Biochemist: The target is a Phage-Barnase-EndoU-ColicinE5/D-RelE like nuclease 3 domain-containing protein from Rhodobacterales, possibly just one domain.

Target sequence: MVRKFKFIDLYPGAAPVEAIYATLGIEMDAGNVKCSAPALSHAAKRHPDDVSVILPHLSDIISHPLYMGDDFRNPGKIELVGKIAGRTGAALVAVTVVLNANDGHYHVCSMYLITQSELDKKRDKGILKVTRI

Starting antibody Fv: VH: DVQLQESGPSLVKPSQTLSLTCSVTGDSITSLAWSWIRKFPGNRLEYMGYVASSGSAYYNPSLKSRISITRDTSKNQYYLDLNSVTTEDTATYYCANRRLPYWGQGTLVTVSA VL: DIVLTQSPATLSVTPGNSVSLSCRASQSVNVLLHWYQQKSHESPRLLIKFISESVSGIPSRFSGSGSGTDFTLSINSVETEDFGMYFCQQSSGQLTTFGGGTKLEIK

Computed backbone of the complex, before any changes:
Amino acid sequence: MVRKFKFIDLYPGAAPVEAIYATLGIEMDAGNVKCSAPALSHAAKRHPDDVSVILPHLSDIISHPLYMGDDFRNPGKIELVGKIAGRTGAALVAVTVVLNANDGHYHVCSMYLITQSELDKKRDKGILKVTRI
Amino acid sequence: DVQLQESGPSLVKPSQTLSLTCSVTGDSITSLAWSWIRKFPGNRLEYMGYVASSGSAYYNPSLKSRISITRDTSKNQYYLDLNSVTTEDTATYYCANRRLPYWGQGTLVTVSA
Amino acid sequence: DIVLTQSPATLSVTPGNSVSLSCRASQSVNVLLHWYQQKSHESPRLLIKFISESVSGIPSRFSGSGSGTDFTLSINSVETEDFGMYFCQQSSGQLTTFGGGTKLEIK
Repeated sequence: MVRKFKFIDLYPGAAPVEAIYATLGIEMDAGNVKCSAPALSHAAKRHPDDVSVILPHLSDIISHPLYMGDDFRNPGKIELVGKIAGRTGAALVAVTVVLNANDGHYHVCSMYLITQSELDKKRDKGILKVTRI
Repeated sequence: DVQLQESGPSLVKPSQTLSLTCSVTGDSITSLAWSWIRKFPGNRLEYMGYVASSGSAYYNPSLKSRISITRDTSKNQYYLDLNSVTTEDTATYYCANRRLPYWGQGTLVTVSA
Repeated sequence: DIVLTQSPATLSVTPGNSVSLSCRASQSVNVLLHWYQQKSHESPRLLIKFISESVSGIPSRFSGSGSGTDFTLSINSVETEDFGMYFCQQSSGQLTTFGGGTKLEIK
């Protein structure tokens, strides 16, 4: 994927709407997630080394996040967090909670790596909850 | 905050169609799925069905031949139509989000000759 | 369809005593079981969500427990304002279902 001349749109699968509802109390309709080429390009500019590490695991992080949280500073988004085998810390993928009216998908807004210390802080503050289900 | 308000007739004659409106404020009706629920005089609650954010509707099997749930996104309203009513359809009707807990205040509909 | 069976249908209690209300599901609903109170002429009021989670504005005397198919709402030291109907609700299925209710009344 990242070995191409340009990013292309990715479709990592269905949003984990049952887990989001059970964990965060946020109701979402069934729907698929899109990670657009512009979103990938934006993430690569802000976090140059992170995208290539996250992309092989993107579908797993979205389908089976270990933690999730409501982003109270950015209404309409949630954070899905997963561990990557062989690494400390975690990967964070932010997605929208409303289907896009034009294409009918939930959208990835950002992705980046966080350190174990950052993860522990978010957990201690109750920002991230252990995913139920 | 999302608010839901039922409106429609309080009295309907047997064999007629019961038609109710839910007005939604505080969010677009295309952002969630929306339901109709009724409470019978004996305090039993029945989930009637919902309209998904896609516009598709899903109905309680016991009502599927008589029920229609539709919406008008330009008015931010969704509707219940229940055909061929009998006195057994007398109930308080509530609009709500699909999985709850947002409820309207409820409207009593009496089916009587 | 997921059937919720509540028992007892009516529970008479003297204020100050504690009670437990039962809800049994016909199949597992995982953690997706919620409790409501409904008084005459009012919309149902959410008391407990996701089996045992507190709801803002609800007195701490209300608590929930259980797992999978068997659930309990507990009211420690019933107060006079607690009398009314209590329903369990599952949100696991495509359609929501409700228990038949328990009427809590003064002894």

How does the antibody sit?

Structural biologist: All structures and binding outcomes here are computed, not measured. Numbering is sequential along each chain. VL Leu32, Phe50 and Ser91 surround the target's helical Tyr21, and VL Glu53 pairs with target Arg132. VH Arg99 forms a salt bridge with target Glu18, while VH Asn97 and Ser53 hydrogen-bond to the target's loop residues Glu27 and Asp29, respectively.

Biochemist: How do VH arginine 98 to serine and VL serine 91 to tyrosine affect recognition?

Structural biologist: Predicted recognition suffers badly, with no reliable pose. VH Arg98 only grazed target Glu27 and Asp29, but VL Ser91 hydrogen-bonded to target Tyr21, where a second ring may not fit.

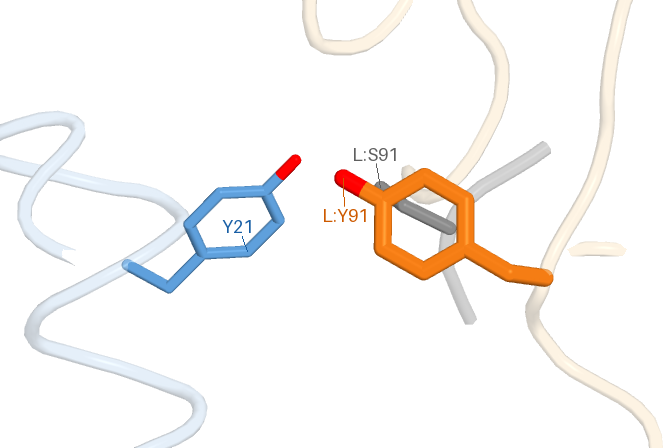
VL serine 91 to tyrosine beside target Tyr21, with the old side chain gray, the new orange and the target blue. Dashes in these pictures mark polar contacts in a single prediction; the text follows the consensus of the predictions, so the two can differ.

Biochemist: Do VL asparagine 30 to serine and phenylalanine 50 to tyrosine compromise recognition?

Structural biologist: Yes, severely: no dependable complex is predicted. VL Asn30 rested on target Ile133, and Phe50 on target Tyr21 and Gly25. The added hydroxyl may be hard to accommodate there.

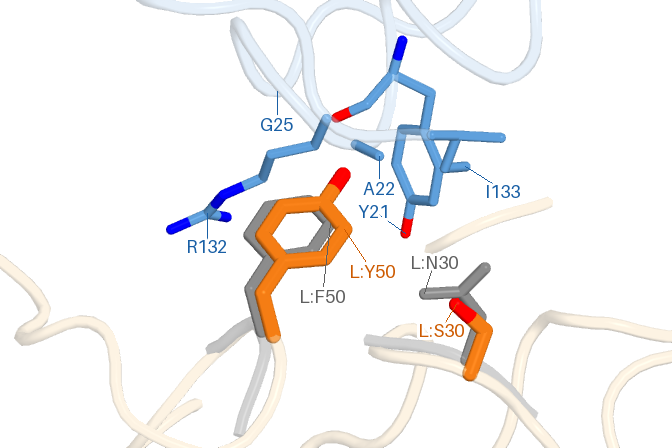
VL phenylalanine 50 to tyrosine and asparagine 30 to serine, near target Tyr21, Gly25 and Ile133.

Biochemist: Would a variant with VH serine 31 to tyrosine and VL phenylalanine 50 to valine be preferred?

Structural biologist: No, the parent is predicted to bind far better, and the variant's placement is uncertain. VH Ser31 merely brushed target Val98; valine probably cannot replace the ring's broad cover of target Tyr21.

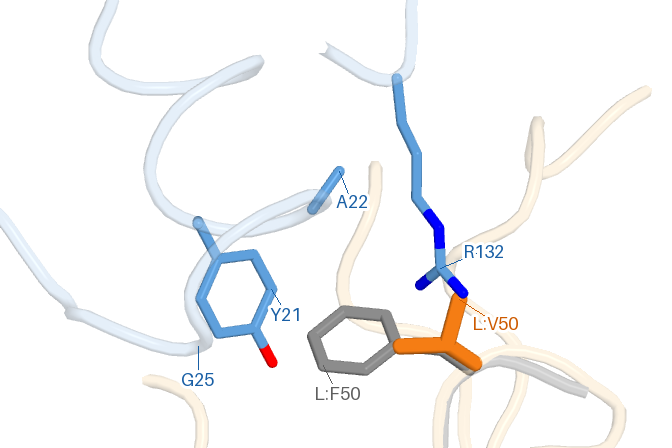
VL phenylalanine 50 to valine, near target Tyr21, Ala22 and Gly25.

Biochemist: Do VH arginine 99 to lysine and VL phenylalanine 50 to proline help or hurt?

Structural biologist: They hurt predicted binding greatly, leaving no convincing pose. Lysine keeps the charge that met target Glu18, but lacks arginine's flat end for lying against target Tyr21 and Glu27. Proline removes the VL ring. Either could be responsible.

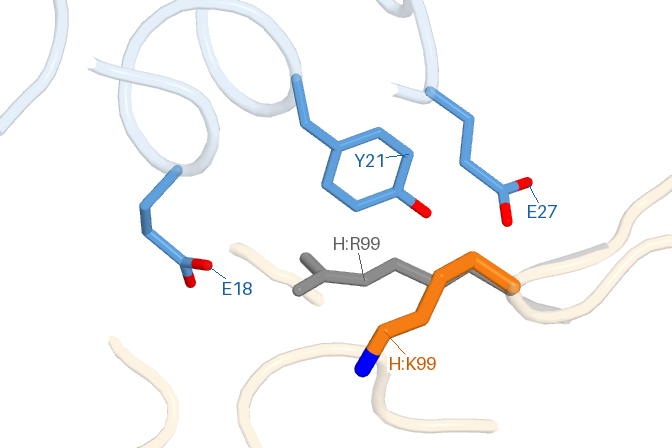
VH arginine 99 to lysine, near target Glu18, Tyr21 and Glu27.

Biochemist: What is the effect of VH arginine 98 to lysine with VL serine 91 to proline?

Structural biologist: Predicted recognition improves greatly, making this the parent. Proline gives up serine's hydrogen bond but still lies against target Tyr21, which now hydrogen-bonds to VL His34. VH Lys98 only skims target Glu27. A better-seated Tyr21 is plausible, though the two changes cannot be separated.

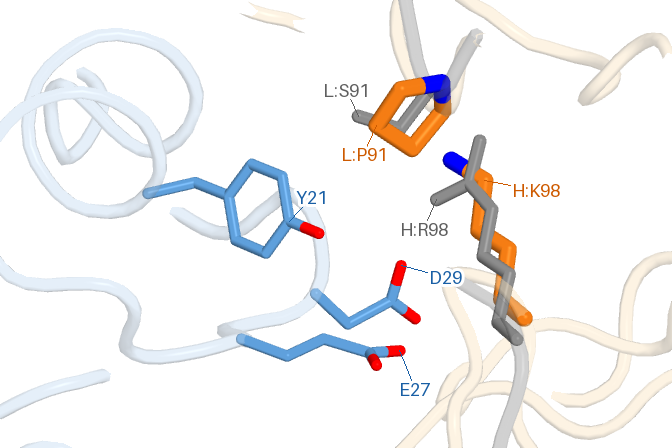
VL serine 91 to proline and VH arginine 98 to lysine, with target Tyr21, Glu27 and Asp29.

Biochemist: Do VH leucine 32 to phenylalanine and leucine 100 to isoleucine compromise recognition?

Structural biologist: Yes, heavily, and the prediction settles on no pose. VH Leu32 pressed against target Glu27 and Leu100 grazed it. Extra bulk or different branching may crowd that spot.

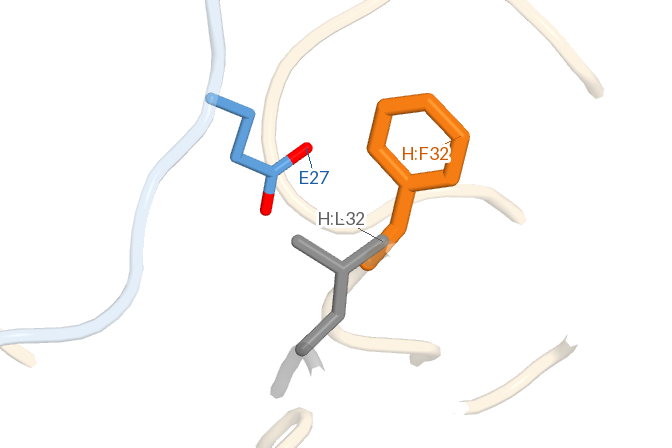
VH leucine 32 to phenylalanine, beside target Glu27.

Biochemist: Would VH lysine 98 to arginine with arginine 99 to tyrosine beat the parent?

Structural biologist: No, expected binding is far weaker, without a trustworthy pose. Position 98 merely reverts, whereas tyrosine cannot supply VH Arg99's salt bridge to target Glu18, the likelier cost.

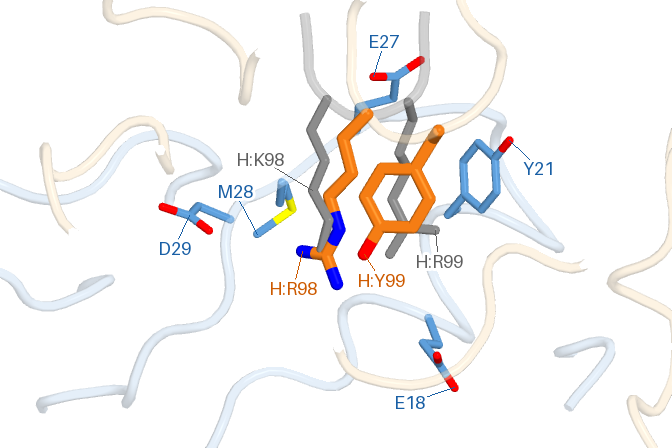
VH arginine 99 to tyrosine and lysine 98 to arginine, near target Glu18, Tyr21 and Glu27.

Biochemist: Do VH asparagine 97 to lysine and VL serine 92 to glycine help or hurt?

Structural biologist: They help predicted binding, and both carry into the new parent. VH Lys97 trades a hydrogen bond to target Glu27 for packing, and its charge may suit this acidic loop. VL Gly92, like serine, only brushes target Glu18, though it could relax the backbone.

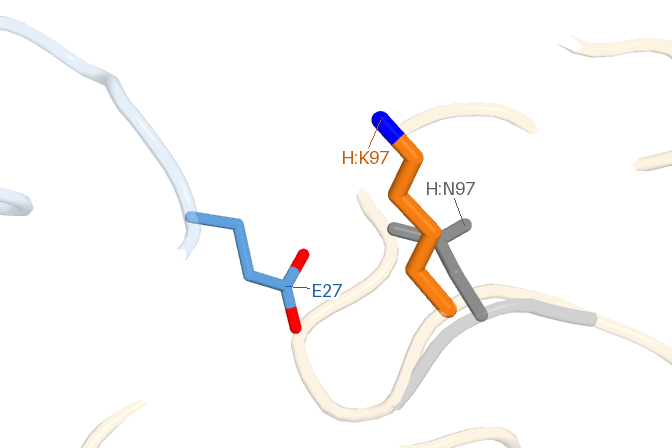
VH asparagine 97 to lysine, beside target Glu27.

Biochemist: What happens with VH leucine 100 to lysine and VL glycine 92 back to serine?

Structural biologist: Predicted recognition suffers sharply. Both positions stay marginal, but VH Lys97's packing and Arg99's backbone hydrogen bond to target Glu27 disappear, as does VH Ser53's packing on target Asp29. Leucine may support the CDR-H3 loop's shape.

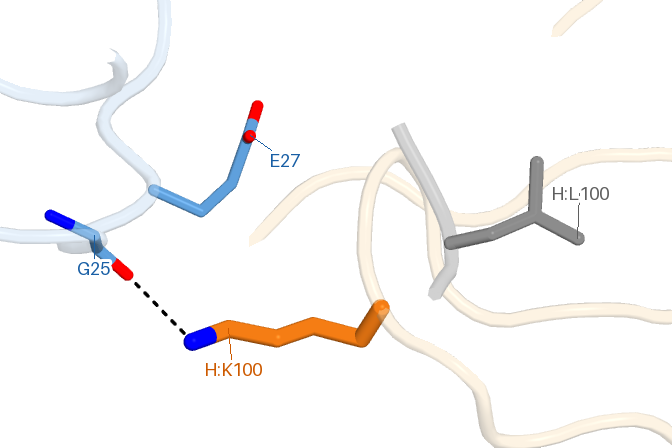
VH leucine 100 to lysine, near target Gly25 and Glu27.

Biochemist: Do VH serine 31 to methionine and lysine 97 to arginine compromise recognition?

Structural biologist: No, predicted recognition is essentially unchanged, so the parent stays. Methionine reaches target Val98, Leu99 and Ala101, arginine adds a salt bridge to target Glu27, and VH Leu32 meets target Met28. The contacts don't explain why this brings no gain.

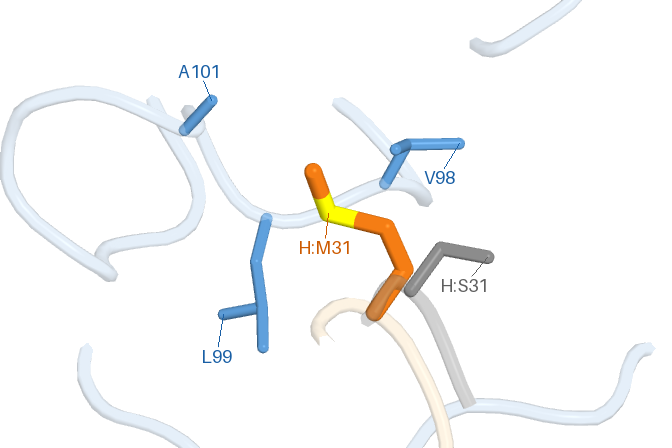
VH serine 31 to methionine, with target Val98, Leu99 and Ala101.

Biochemist: Would VH lysine 97 to serine with leucine 100 to threonine be preferred?

Structural biologist: No, the parent binds better in the prediction. Serine hardly reaches target Glu27, where lysine packed, and threonine remains peripheral like leucine. Lost length and charge at 97 may contribute.

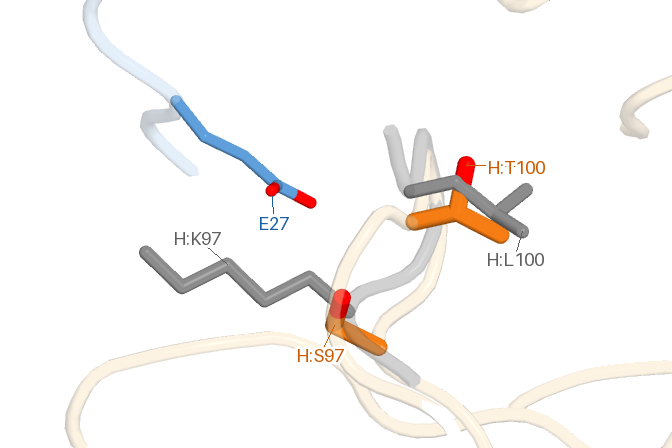
VH lysine 97 to serine and leucine 100 to threonine, beside target Glu27.

Biochemist: Do VH serine 31 to leucine and leucine 32 to threonine help or hurt?

Structural biologist: They hurt predicted binding. VH Leu31 now rests on target Val98, and Thr32 still meets target Glu27. VH Arg99 gains a backbone hydrogen bond to target Tyr21, but VL Phe50 leaves target Gly25, suggesting a less favorable seating.

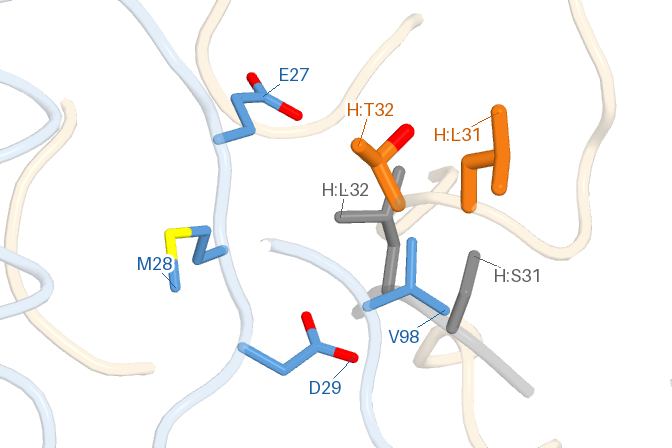
VH leucine 32 to threonine and serine 31 to leucine, near target Glu27 and Val98.

Biochemist: How do VH serine 53 to tyrosine and VL glycine 93 to asparagine affect recognition?

Structural biologist: Predicted recognition drops steeply. Tyrosine keeps the packing and backbone hydrogen bond to target Asp29 but loses serine's side-chain bond. Asparagine loses glycine's backbone bond to target Glu18, and VH Lys97 slips off target Glu27. Both sites may need small residues.

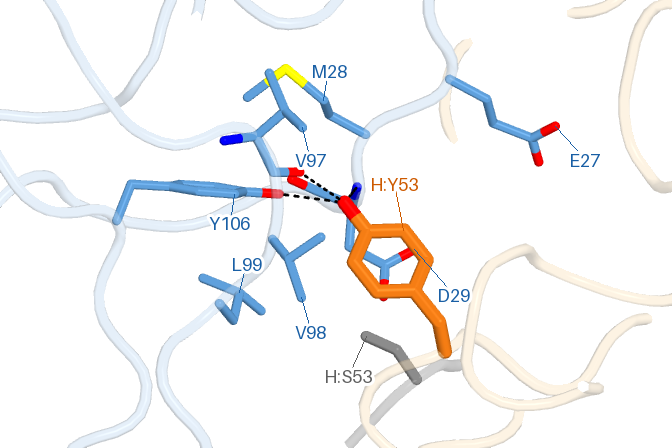
VH serine 53 to tyrosine, near target Asp29, Val98 and Tyr106.

Biochemist: Do VH serine 54 to threonine and VL phenylalanine 50 to tyrosine compromise recognition?

Structural biologist: Yes, drastically, with no credible pose predicted. VH Ser54 only skimmed target Asp29, whereas VL Phe50 covered target Tyr21, Ala22 and Gly25. Tyrosine has now fared badly with two different partners, casting suspicion on its hydroxyl.

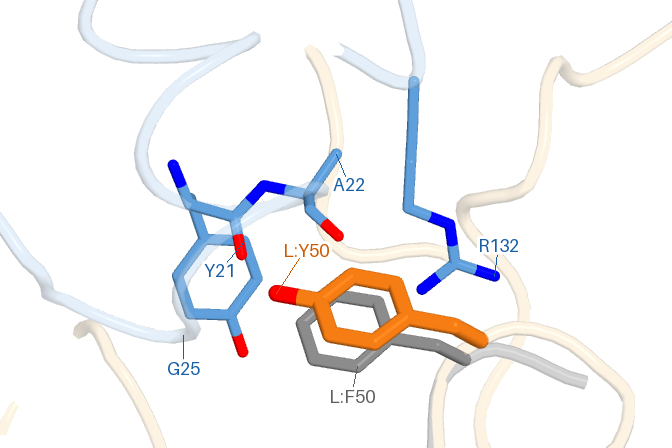
VL phenylalanine 50 to tyrosine, near target Tyr21, Ala22 and Gly25.

Biochemist: Would VH leucine 32 to isoleucine with VL leucine 32 to valine be preferred?

Structural biologist: No, the parent is expected to bind far better. Isoleucine still meets target Glu27, but the shorter valine loses target Ile133, keeping Tyr21 and Ala22. VH Arg99 swaps its backbone bond to target Glu27 for a salt bridge, and VL Gly93's bond to target Glu18 goes. Small shape differences seem to spread across the interface.

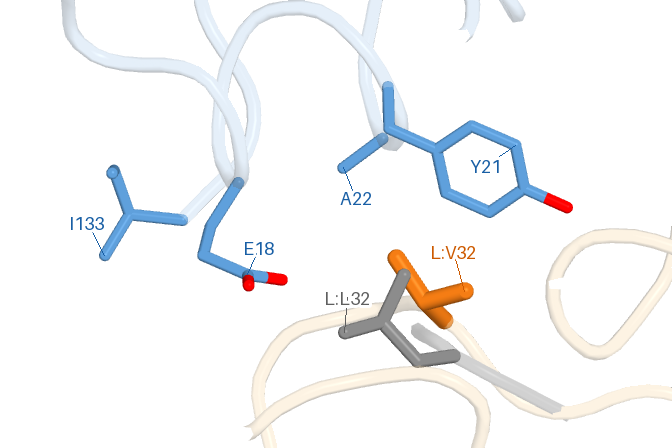
VL leucine 32 to valine, with target Tyr21, Ala22 and Ile133.

Biochemist: Do VH alanine 33 to serine and arginine 99 to tyrosine help or hurt?

Structural biologist: They hurt predicted binding greatly. Serine adds hydrogen bonds to target Asp29, which alanine only grazed. Tyrosine still lies against target Tyr21 and Glu27, but loses the salt bridge to Glu18 and the backbone bond to Glu27, and VH Lys97's packing goes too. The new bonds apparently cannot compensate.

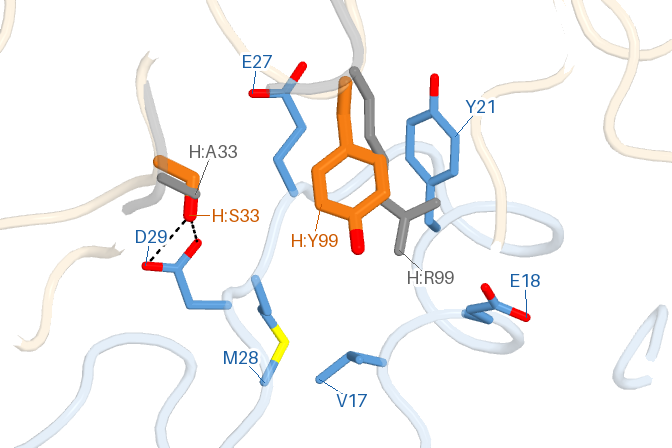
VH arginine 99 to tyrosine and alanine 33 to serine, near target Glu18, Tyr21, Glu27 and Asp29.

Biochemist: Which design comes out best?

Structural biologist: The one carrying VH Lys97 and Lys98 with VL Pro91 and Gly92. It is predicted to bind far better than the start, with moderate confidence in its interface.

Final sequence: VH: DVQLQESGPSLVKPSQTLSLTCSVTGDSITSLAWSWIRKFPGNRLEYMGYVASSGSAYYNPSLKSRISITRDTSKNQYYLDLNSVTTEDTATYYCAKKRLPYWGQGTLVTVSA VL: DIVLTQSPATLSVTPGNSVSLSCRASQSVNVLLHWYQQKSHESPRLLIKFISESVSGIPSRFSGSGSGTDFTLSINSVETEDFGMYFCQQPGGQLTTFGGGTKLEIK

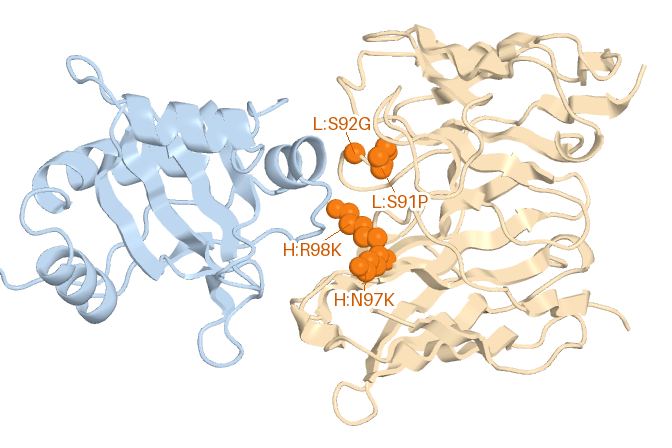
The final complex, target pale blue and binder pale orange, with side chains that differ from the start as orange spheres.

Biochemist: What does this target want from a binder?

Structural biologist: The predictions favor enclosing target Tyr21 with nonpolar VL Leu32, Phe50 and Pro91, plus a hydrogen bond from VL His34. The target's acidic residues suit VH Arg99 at Glu18, a long basic side chain at VH 97 beside Glu27, and small, polar VH Ser53 at Asp29. VL Gly93 offers its backbone to target Glu18, and VL Glu53 pairs with target Arg132.

Since changes came in pairs, individual blame is inferred. Still, the predictions argue against replacing VL Phe50 or VH Arg99, even conservatively, against bulky rings at VL 91 or VH 53, and against reshaping the leucines at VH 32, VH 100 and VL 32. Extra contacts around target Val98 came with no predicted gain.